# Nanobody design against a Campylobacter HP0268 family nuclease

Target, an HP0268 family nuclease from Campylobacter: MKFKLAKQTLNSKPKEVTIEEVIKILEEKKVIFLDHSNSSEDITKLVEKLNNFKVYVNTVKYGLVEDEFIYEVHIL

Starting nanobody (numbered sequentially, like the target): QVQLVESGGGLVQAGGSLRLSCAASGSDFSKLAIGWYRQAPGKQRDFLAVITVLDFTIYADSVKGRFTISRDNAKNTAYLQMNSLKVEDTAVYYCAAVDSARPDIFYWGQGTQVTVSS

Backbone model:
């Protein structure tokens, strides 16, 4: 199962990472930024895998176009 | 009700630099995503940069490497550092804010003019 990291520019390609890599980033940095192209279903599966943490997911819009947003996922 | 006030615009020679400021009031600044946009006469408003609630930054490709967005939550202010300015950067620059609790509402400043001369 793979996730796409949020892009730092509009036309770059999102980096793909495994769910294990996502969990490692979250355990180390407490936050990860995921691209809009990840499905809400996959975000839900990630949250289910993090059941030993208190998990917060925010959808952060930065424009008026439908896909101008990212997911911010953080754990406590 | 978020209010945004831009400052720091003006006239600058090509190759020069400006720093724009966006002062916010009326809401918890730490919960706002802050963006910068610009609009040249007769053109649509273009996205430049955003800094999110947790400090992730996204840039338009045309300004990456030249412009830097930042925020200072203690001062309720976001900044756009603009380097290596070009004549085509001439526009009215707007800051915008989105409250993470109400993501369908965009707040806009009145804009500040930036004019780059050759």
């Amino acid at each position: 199962m793979k996730f796409k990291l949020a892009k730092q520019t509009l036309n770059s390609k999102p980096k793909e990472v495994t769910i294990e890599e996502v969990i490692k980033i979250l355990e180390e940095k407490k936050v990860i930024f995921l691209d809009h192209s990840n499905s809400s279903e996959d975000i839900t599966k990630l949250v289910e895998k993090l059941n030993n943490f208190k998990v917060y997911v925010n959808t952060v819009k930065y424009g008026l176009v439908e896909d101008e947003f990212i997911y911010e996922v953080h754990i406590l | 009700q978020v209010q945004l006030v831009e400052s720091g615009g003006g006239l600058v020679q090509a190759g020069g630099s400006l720093r724009l400021s966006c002062a916010a009031s009326g809401s918890d600044f730490s919960k706002l995503a802050i963006g910068w946009y610009r609009q040249a006469p007769g053109k649509q408003r273009d996205f430049l940069a955003v800094i999110t609630v947790l400090d992730f930054t996204i840039y338009a490709d045309s300004v990456k490497g030249r412009f830097t967005i930042s925020r200072d939550n203690a001062k309720n202010t976001a900044y756009l550092q603009m380097n290596s300015l070009k004549v085509e950067d001439t526009a009215v620059y707007y800051c915008a804010a989105v409250d993470s609790a109400r993501p369908d509402i965009f707040y806009w400043g009145q804009g500040t003019q930036v004019t780059v001369s050759s």

Every structure and binding outcome here comes from computation, and nothing has been measured.

## 1. A33I and I58N

With A33I and I58N, the complex is predicted to form far less readily. In the starting design, A33 in CDR1 grazes target V60 and K61, while I58 in CDR2 rests against target Y62. The candidate cannot be placed reliably on the target. Crowding at position 33 or a polar amide replacing a hydrophobic contact at 58 could each be responsible.

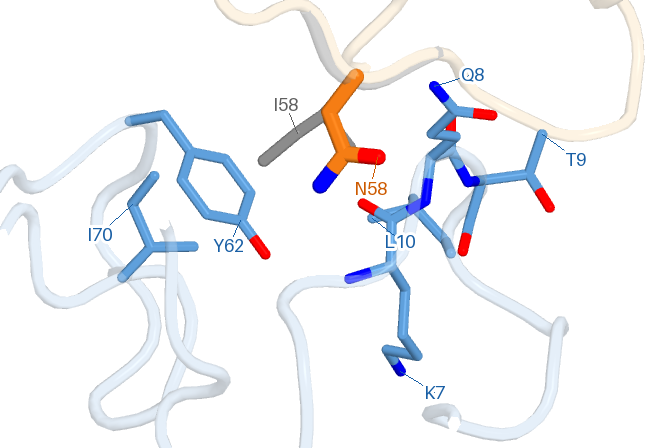
I58N laid onto the earlier pose near target L10, Y62 and I70, with the old side chain gray, the new one orange and target residues blue. Dashes in these pictures mark polar contacts in a single prediction; the text counts only contacts that most of the models share.

## 2. V50I and F56L

The complex bearing V50I and F56L, both in CDR2, is likely much looser than with the running best, still the starting design. Binder V50 touches target Y62, and F56 lies against target A6, K7, Q8, F33 and I70. Both mutations stay hydrophobic, yet no dependable pose emerges, suggesting that shape matters at one or both sites.

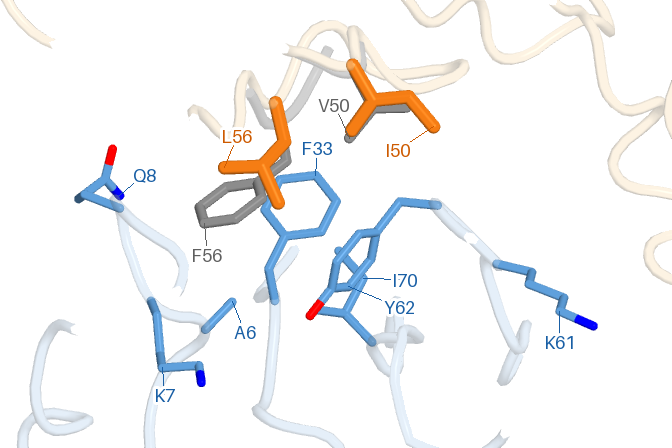
V50I and F56L with target A6, Q8, F33, Y62 and I70.

## 3. F56S and T57Q

Predicted binding with F56S and T57Q worsens sharply, and the binding mode becomes uncertain. Serine is too small and polar to cover target F33 and I70 as binder F56 does. Its CDR2 neighbor T57 only brushes target K7 and Q8, so losing the ring is the likelier cause, though the two mutations are not separated.

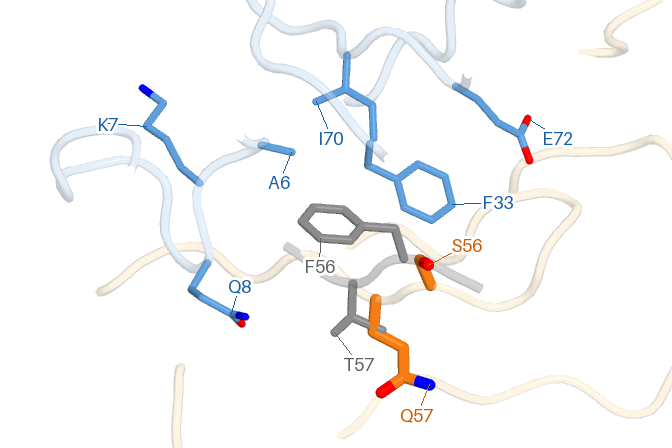
F56S and T57Q with target K7, Q8, F33 and I70.

## 4. V98W

Modelled binding by the V98W variant trails that of the running best. V98 in CDR3 scarcely reaches target K61, whereas tryptophan lies against it. Elsewhere, the backbone of binder L54 loses its hydrogen bond to target E72. The large ring may nudge the nanobody out of position, costing more than the added contact returns.

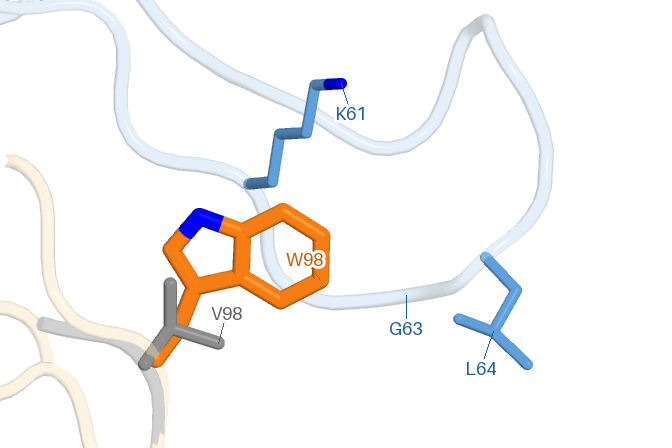
V98W beside target K61, G63 and L64.

## 5. F56Y and Y59N

F56Y and Y59N, when placed in the running best, shift predicted binding very unfavorably, leaving no trustworthy pose. Tyrosine adds a hydroxyl to the ring that sits by target F33 and I70. Y59 in CDR2 makes backbone-to-backbone hydrogen bonds with target Q8 and L10. Asparagine could make those too, so any harm from Y59N is probably indirect, perhaps through strand shape.

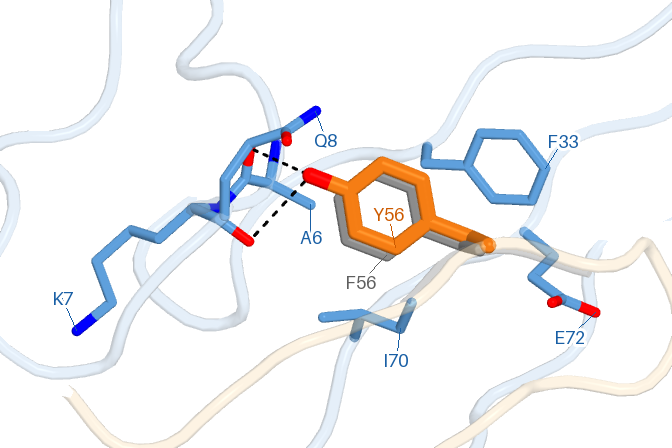
F56Y among target A6, Q8, F33 and I70.

## 6. A33T

With A33T, the complex is expected to form about as readily as before, and the running best stays unchanged. Like alanine, threonine makes only glancing contact with target V60 and K61. The backbone hydrogen bond from binder L54 to target E72 disappears here too, so its loss alone probably does not explain the V98W result.

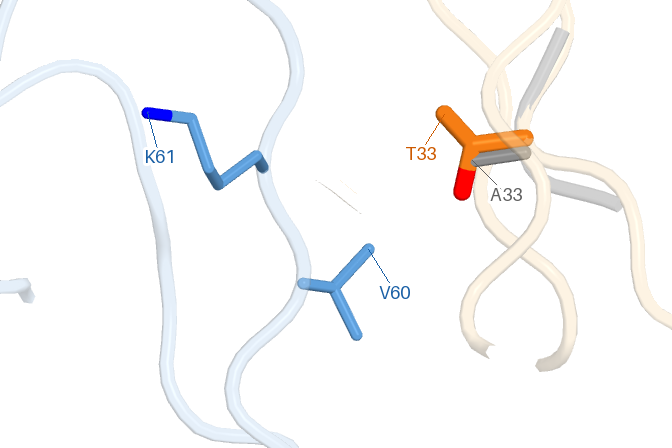
A33T next to target V60 and K61.

## 7. I58Y and P103F

The complex bearing I58Y and P103F is likely far looser than with the running best. Binder I58 contacts target Y62, and P103 in CDR3 just skims target K61. With aromatic rings at both positions, the model finds no convincing placement. Tyrosine may overfill its site, or removing proline may reshape CDR3.

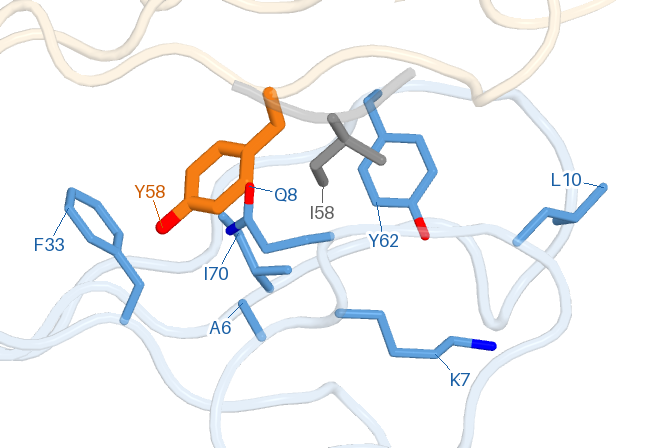
I58Y near target L10, F33, Y62 and I70.

## 8. F56T and Y59H

Computed binding with F56T and Y59H worsens greatly, again without a reliable pose. Threonine gives up the broad ring against target A6, F33 and I70, while histidine alters the residue whose backbone pairs with target Q8 and L10. Each replacement of binder F56 so far has fared badly, but always alongside a second mutation.

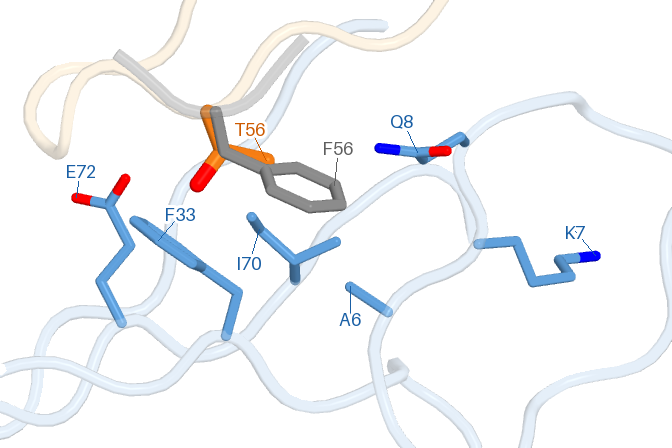
F56T laid onto the earlier pose, with target A6, Q8, F33 and I70.

## 9. T52R

Predicted binding by the T52R variant falls far behind that of the running best. T52 in CDR2 touches target V60 and I70 and hydrogen-bonds to target E72. Arginine could in principle pair with that glutamate, but the candidate has no well-defined pose. A long, charged side chain probably suits the surrounding hydrophobic surface poorly.

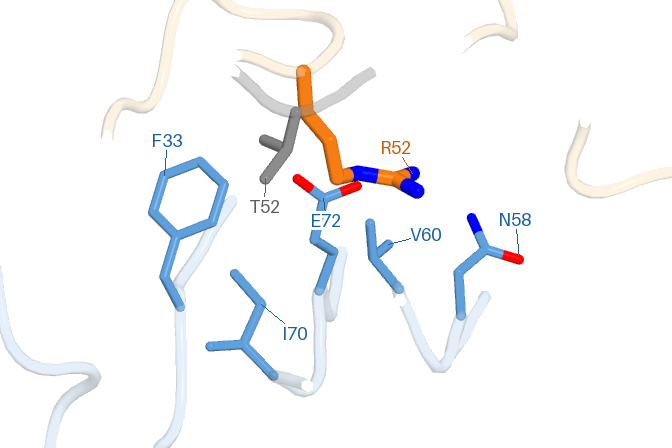
T52R laid onto the earlier pose, with target F33, V60, I70 and E72.

## 10. V53S and F106L

V53S and F106L, when placed in the running best, shift predicted binding favorably, and both are carried forward. At CDR2 position 53, serine grazes target E72 just as valine does. In CDR3, F106 spans target Y62, G63 and L64, whereas leucine keeps only L64.

Binder V98 now settles against target K61, and binder L54 loses its backbone hydrogen bond to target E72. The smaller leucine may let CDR3 sit closer, or serine may suit a lightly buried position better. Neither mutation can be credited alone.

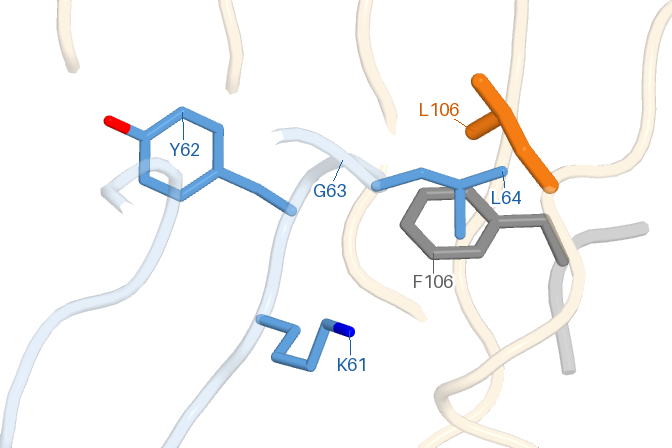
F106L with target K61, Y62, G63 and L64.

## 11. L106N

With L106N, the complex is predicted to form less readily than with the new running best. Both side chains reach target L64, so the contact partner is unchanged. The likely difference is chemical: asparagine is close to leucine in size, but presents a polar amide to a nonpolar side chain that offers it no hydrogen bond.

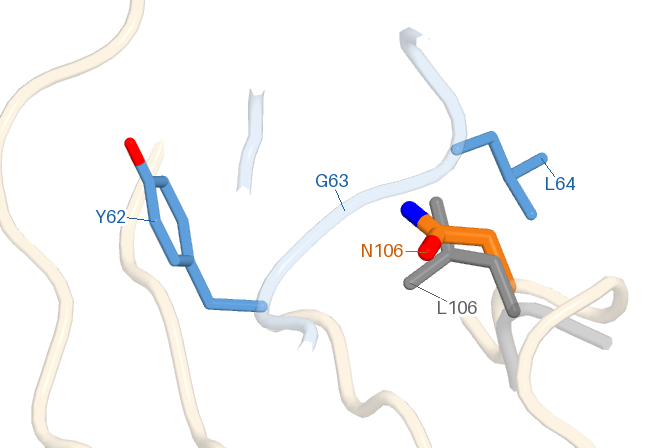
L106N with target Y62, G63 and L64.

## 12. T52F

The complex bearing T52F is likely tighter than with the running best, and the mutation is kept. In the design it replaces, binder T52 touches target V60 and hydrogen-bonds to target E72. Phenylalanine gives up that bond but reaches across target F33, V60, Y62 and I70.

The neighbors adjust: binder L54 leaves target F33 and E72, binder F56 leaves target K7, and binder L106 gains target G63. Covering this hydrophobic patch appears to outweigh the losses. Together with T52R, the result suggests that position 52 accepts bulk when it comes as a nonpolar ring.

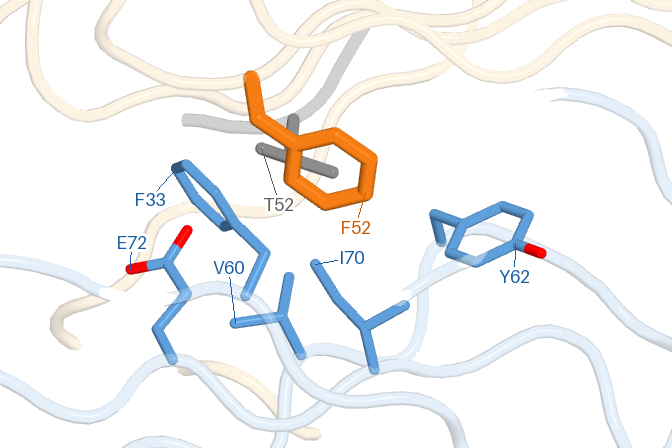
T52F among target F33, V60, Y62, I70 and E72.

## 13. F52E and L106V

Modelled binding with F52E and L106V worsens markedly. Of the patch covered by binder F52, glutamate keeps only target F33, and it brings a negative charge close to target E72. Binder L106, which in the running best spans target Y62, G63 and L64, retains only L64 as valine.

Binder A33 and L54 pick up contacts, but framework residues Y37, D61 and W108 lose some. Charge repulsion and lost hydrophobic cover at position 52 are plausible causes, and the shorter valine may contribute.

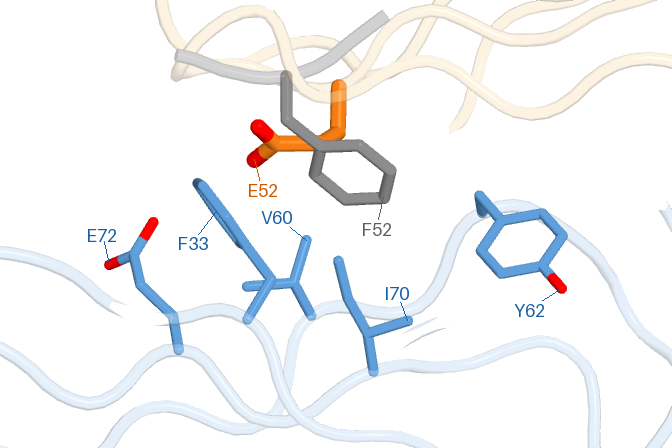
F52E with target F33, V60, Y62, I70 and E72.

## 14. A33L and F52L

Expected binding by the variant with A33L and F52L trails that of the running best by a wide margin, and its pose is unresolved. Leucine at 52 lacks the flat ring that spans target F33, V60, Y62 and I70. Leucine at 33 adds bulk where alanine just meets target V60. Either may be to blame, although crowding would fit both the earlier A33I result and the tolerance of smaller threonine.

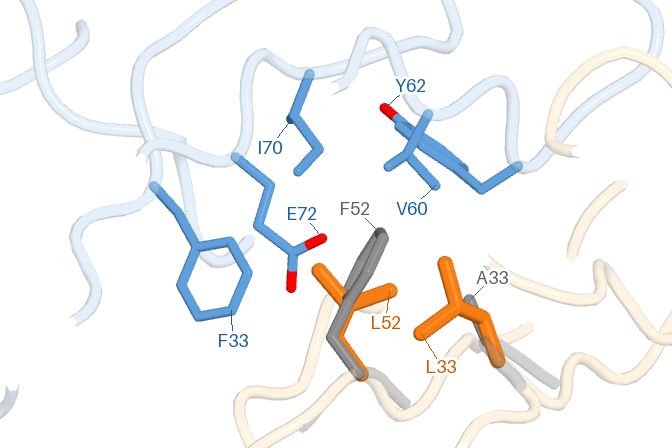
A33L and F52L near target F33, V60, Y62 and I70.

## 15. R102S

R102S, when placed in the running best, shifts computed binding favorably and is carried forward. Neither arginine nor serine at this CDR3 position touches the target consistently. Binder Y37 trades its side-chain contact with target G63 for one with L64, while binder I58 loses target T9 and binder L106 loses target G63. These contacts do not explain the gain. Altered loop shape, or less positive charge near a lysine-rich target, are possibilities.

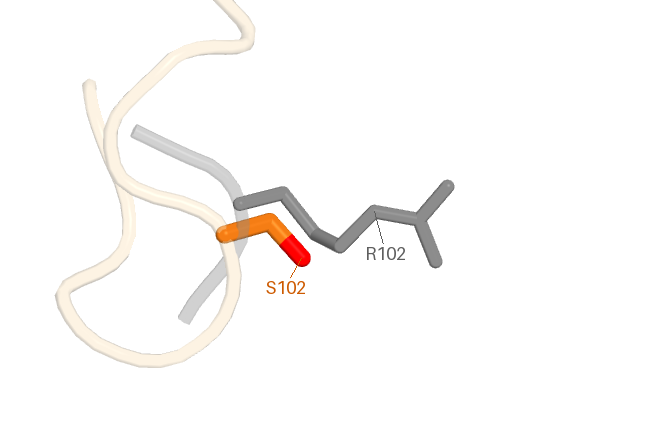
R102S, with no target residue close enough to be drawn.

## 16. I34M

With I34M, the complex is predicted to form less readily. This CDR1 position has no lasting contact with the target before or after. Binder Y37 loses target L64, and binder L106 regains target G63. Position 34 typically points into the nanobody core, so methionine may disturb the support beneath the binding face, though the contacts leave the cause open.

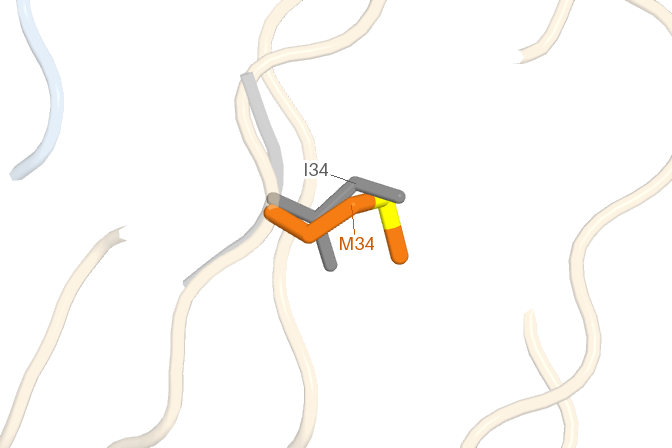
I34M, with no target residue near enough to appear.

## 17. S53D and P103W

The complex bearing S53D and P103W is likely looser than with the running best. Binder S53 grazes target V31 and F33, while aspartate lightly meets target F33, E72 and H74. Binder P103 skims target N58 through K61, while tryptophan rests against target T59. An acid near target E72 or the loss of proline's constraint on CDR3 could outweigh that firmer contact.

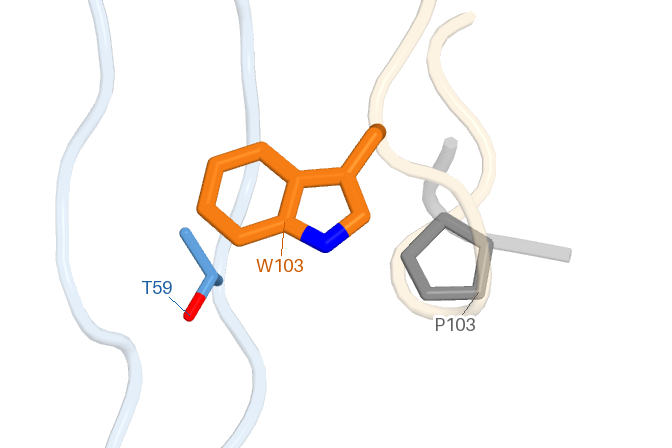
P103W beside target T59, with the old binder laid onto the new pose.

## 18. Y59T

Predicted binding with Y59T worsens. Binder Y59 forms backbone hydrogen bonds with target Q8 and L10, and threonine preserves only the link to Q8. Framework residues Y37 and R45 also lose target L64, although binder Y37 gains target G63 and binder V98 and L106 gain target Y62. The tyrosine side chain may help hold its backbone in position for pairing, which would also fit the paired candidates containing Y59N and Y59H.

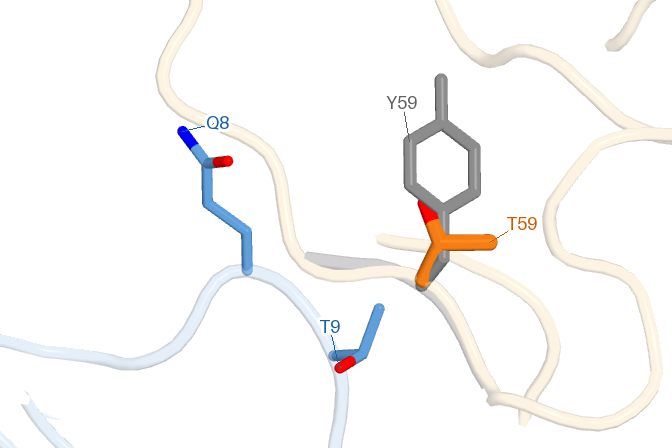
Y59T next to target Q8 and T9.

## What this target wants from a binder

The best design is candidate 15, which carries T52F, V53S, R102S and F106L. It is predicted to bind far better than the starting nanobody, and its interface is modelled with confidence.

Final sequence: QVQLVESGGGLVQAGGSLRLSCAASGSDFSKLAIGWYRQAPGKQRDFLAVIFSLDFTIYADSVKGRFTISRDNAKNTAYLQMNSLKVEDTAVYYCAAVDSASPDILYWGQGTQVTVSS

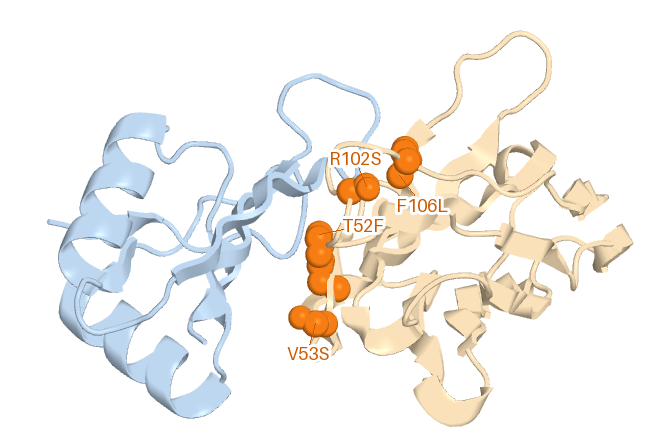
The whole final complex, with the target pale blue, the binder pale orange and side chains that differ from the start as orange spheres.

The predictions favor a hydrophobic CDR2 over the target's strands. Phenylalanine at binder position 52 covers target F33, V60, Y62 and I70, and is the clearest gain from a single interface mutation. Binder F56 lies against target A6, Q8 and F33, V50 and I58 flank target Y62, and L54 meets target K29 and V31. The case for keeping V50, F56 and I58 rests on their contacts and on paired mutations.

Along the target's Q8 to N11 loop, the models favor keeping binder Y59 for backbone pairing and D61 for hydrogen bonds to target T9 and N11. Binder F47 and K64 add contacts with target L10 and T9, respectively. At the loop running from target Y62 to L64, binder Y37 hydrogen-bonds to the Y62 backbone and joins R45 and W108 around L64. In CDR3, the predictions prefer valine to tryptophan at 98, serine to arginine at 102, and leucine to asparagine at 106.

The predictions argue against charge at binder position 52, methionine at 34 and threonine at 59. With less certainty, they also disfavor large side chains at 33, an acid at 53 and aromatic replacements for P103. Added contacts alone do not ensure better predicted binding, and the hydrogen bonds to target E72 appear dispensable.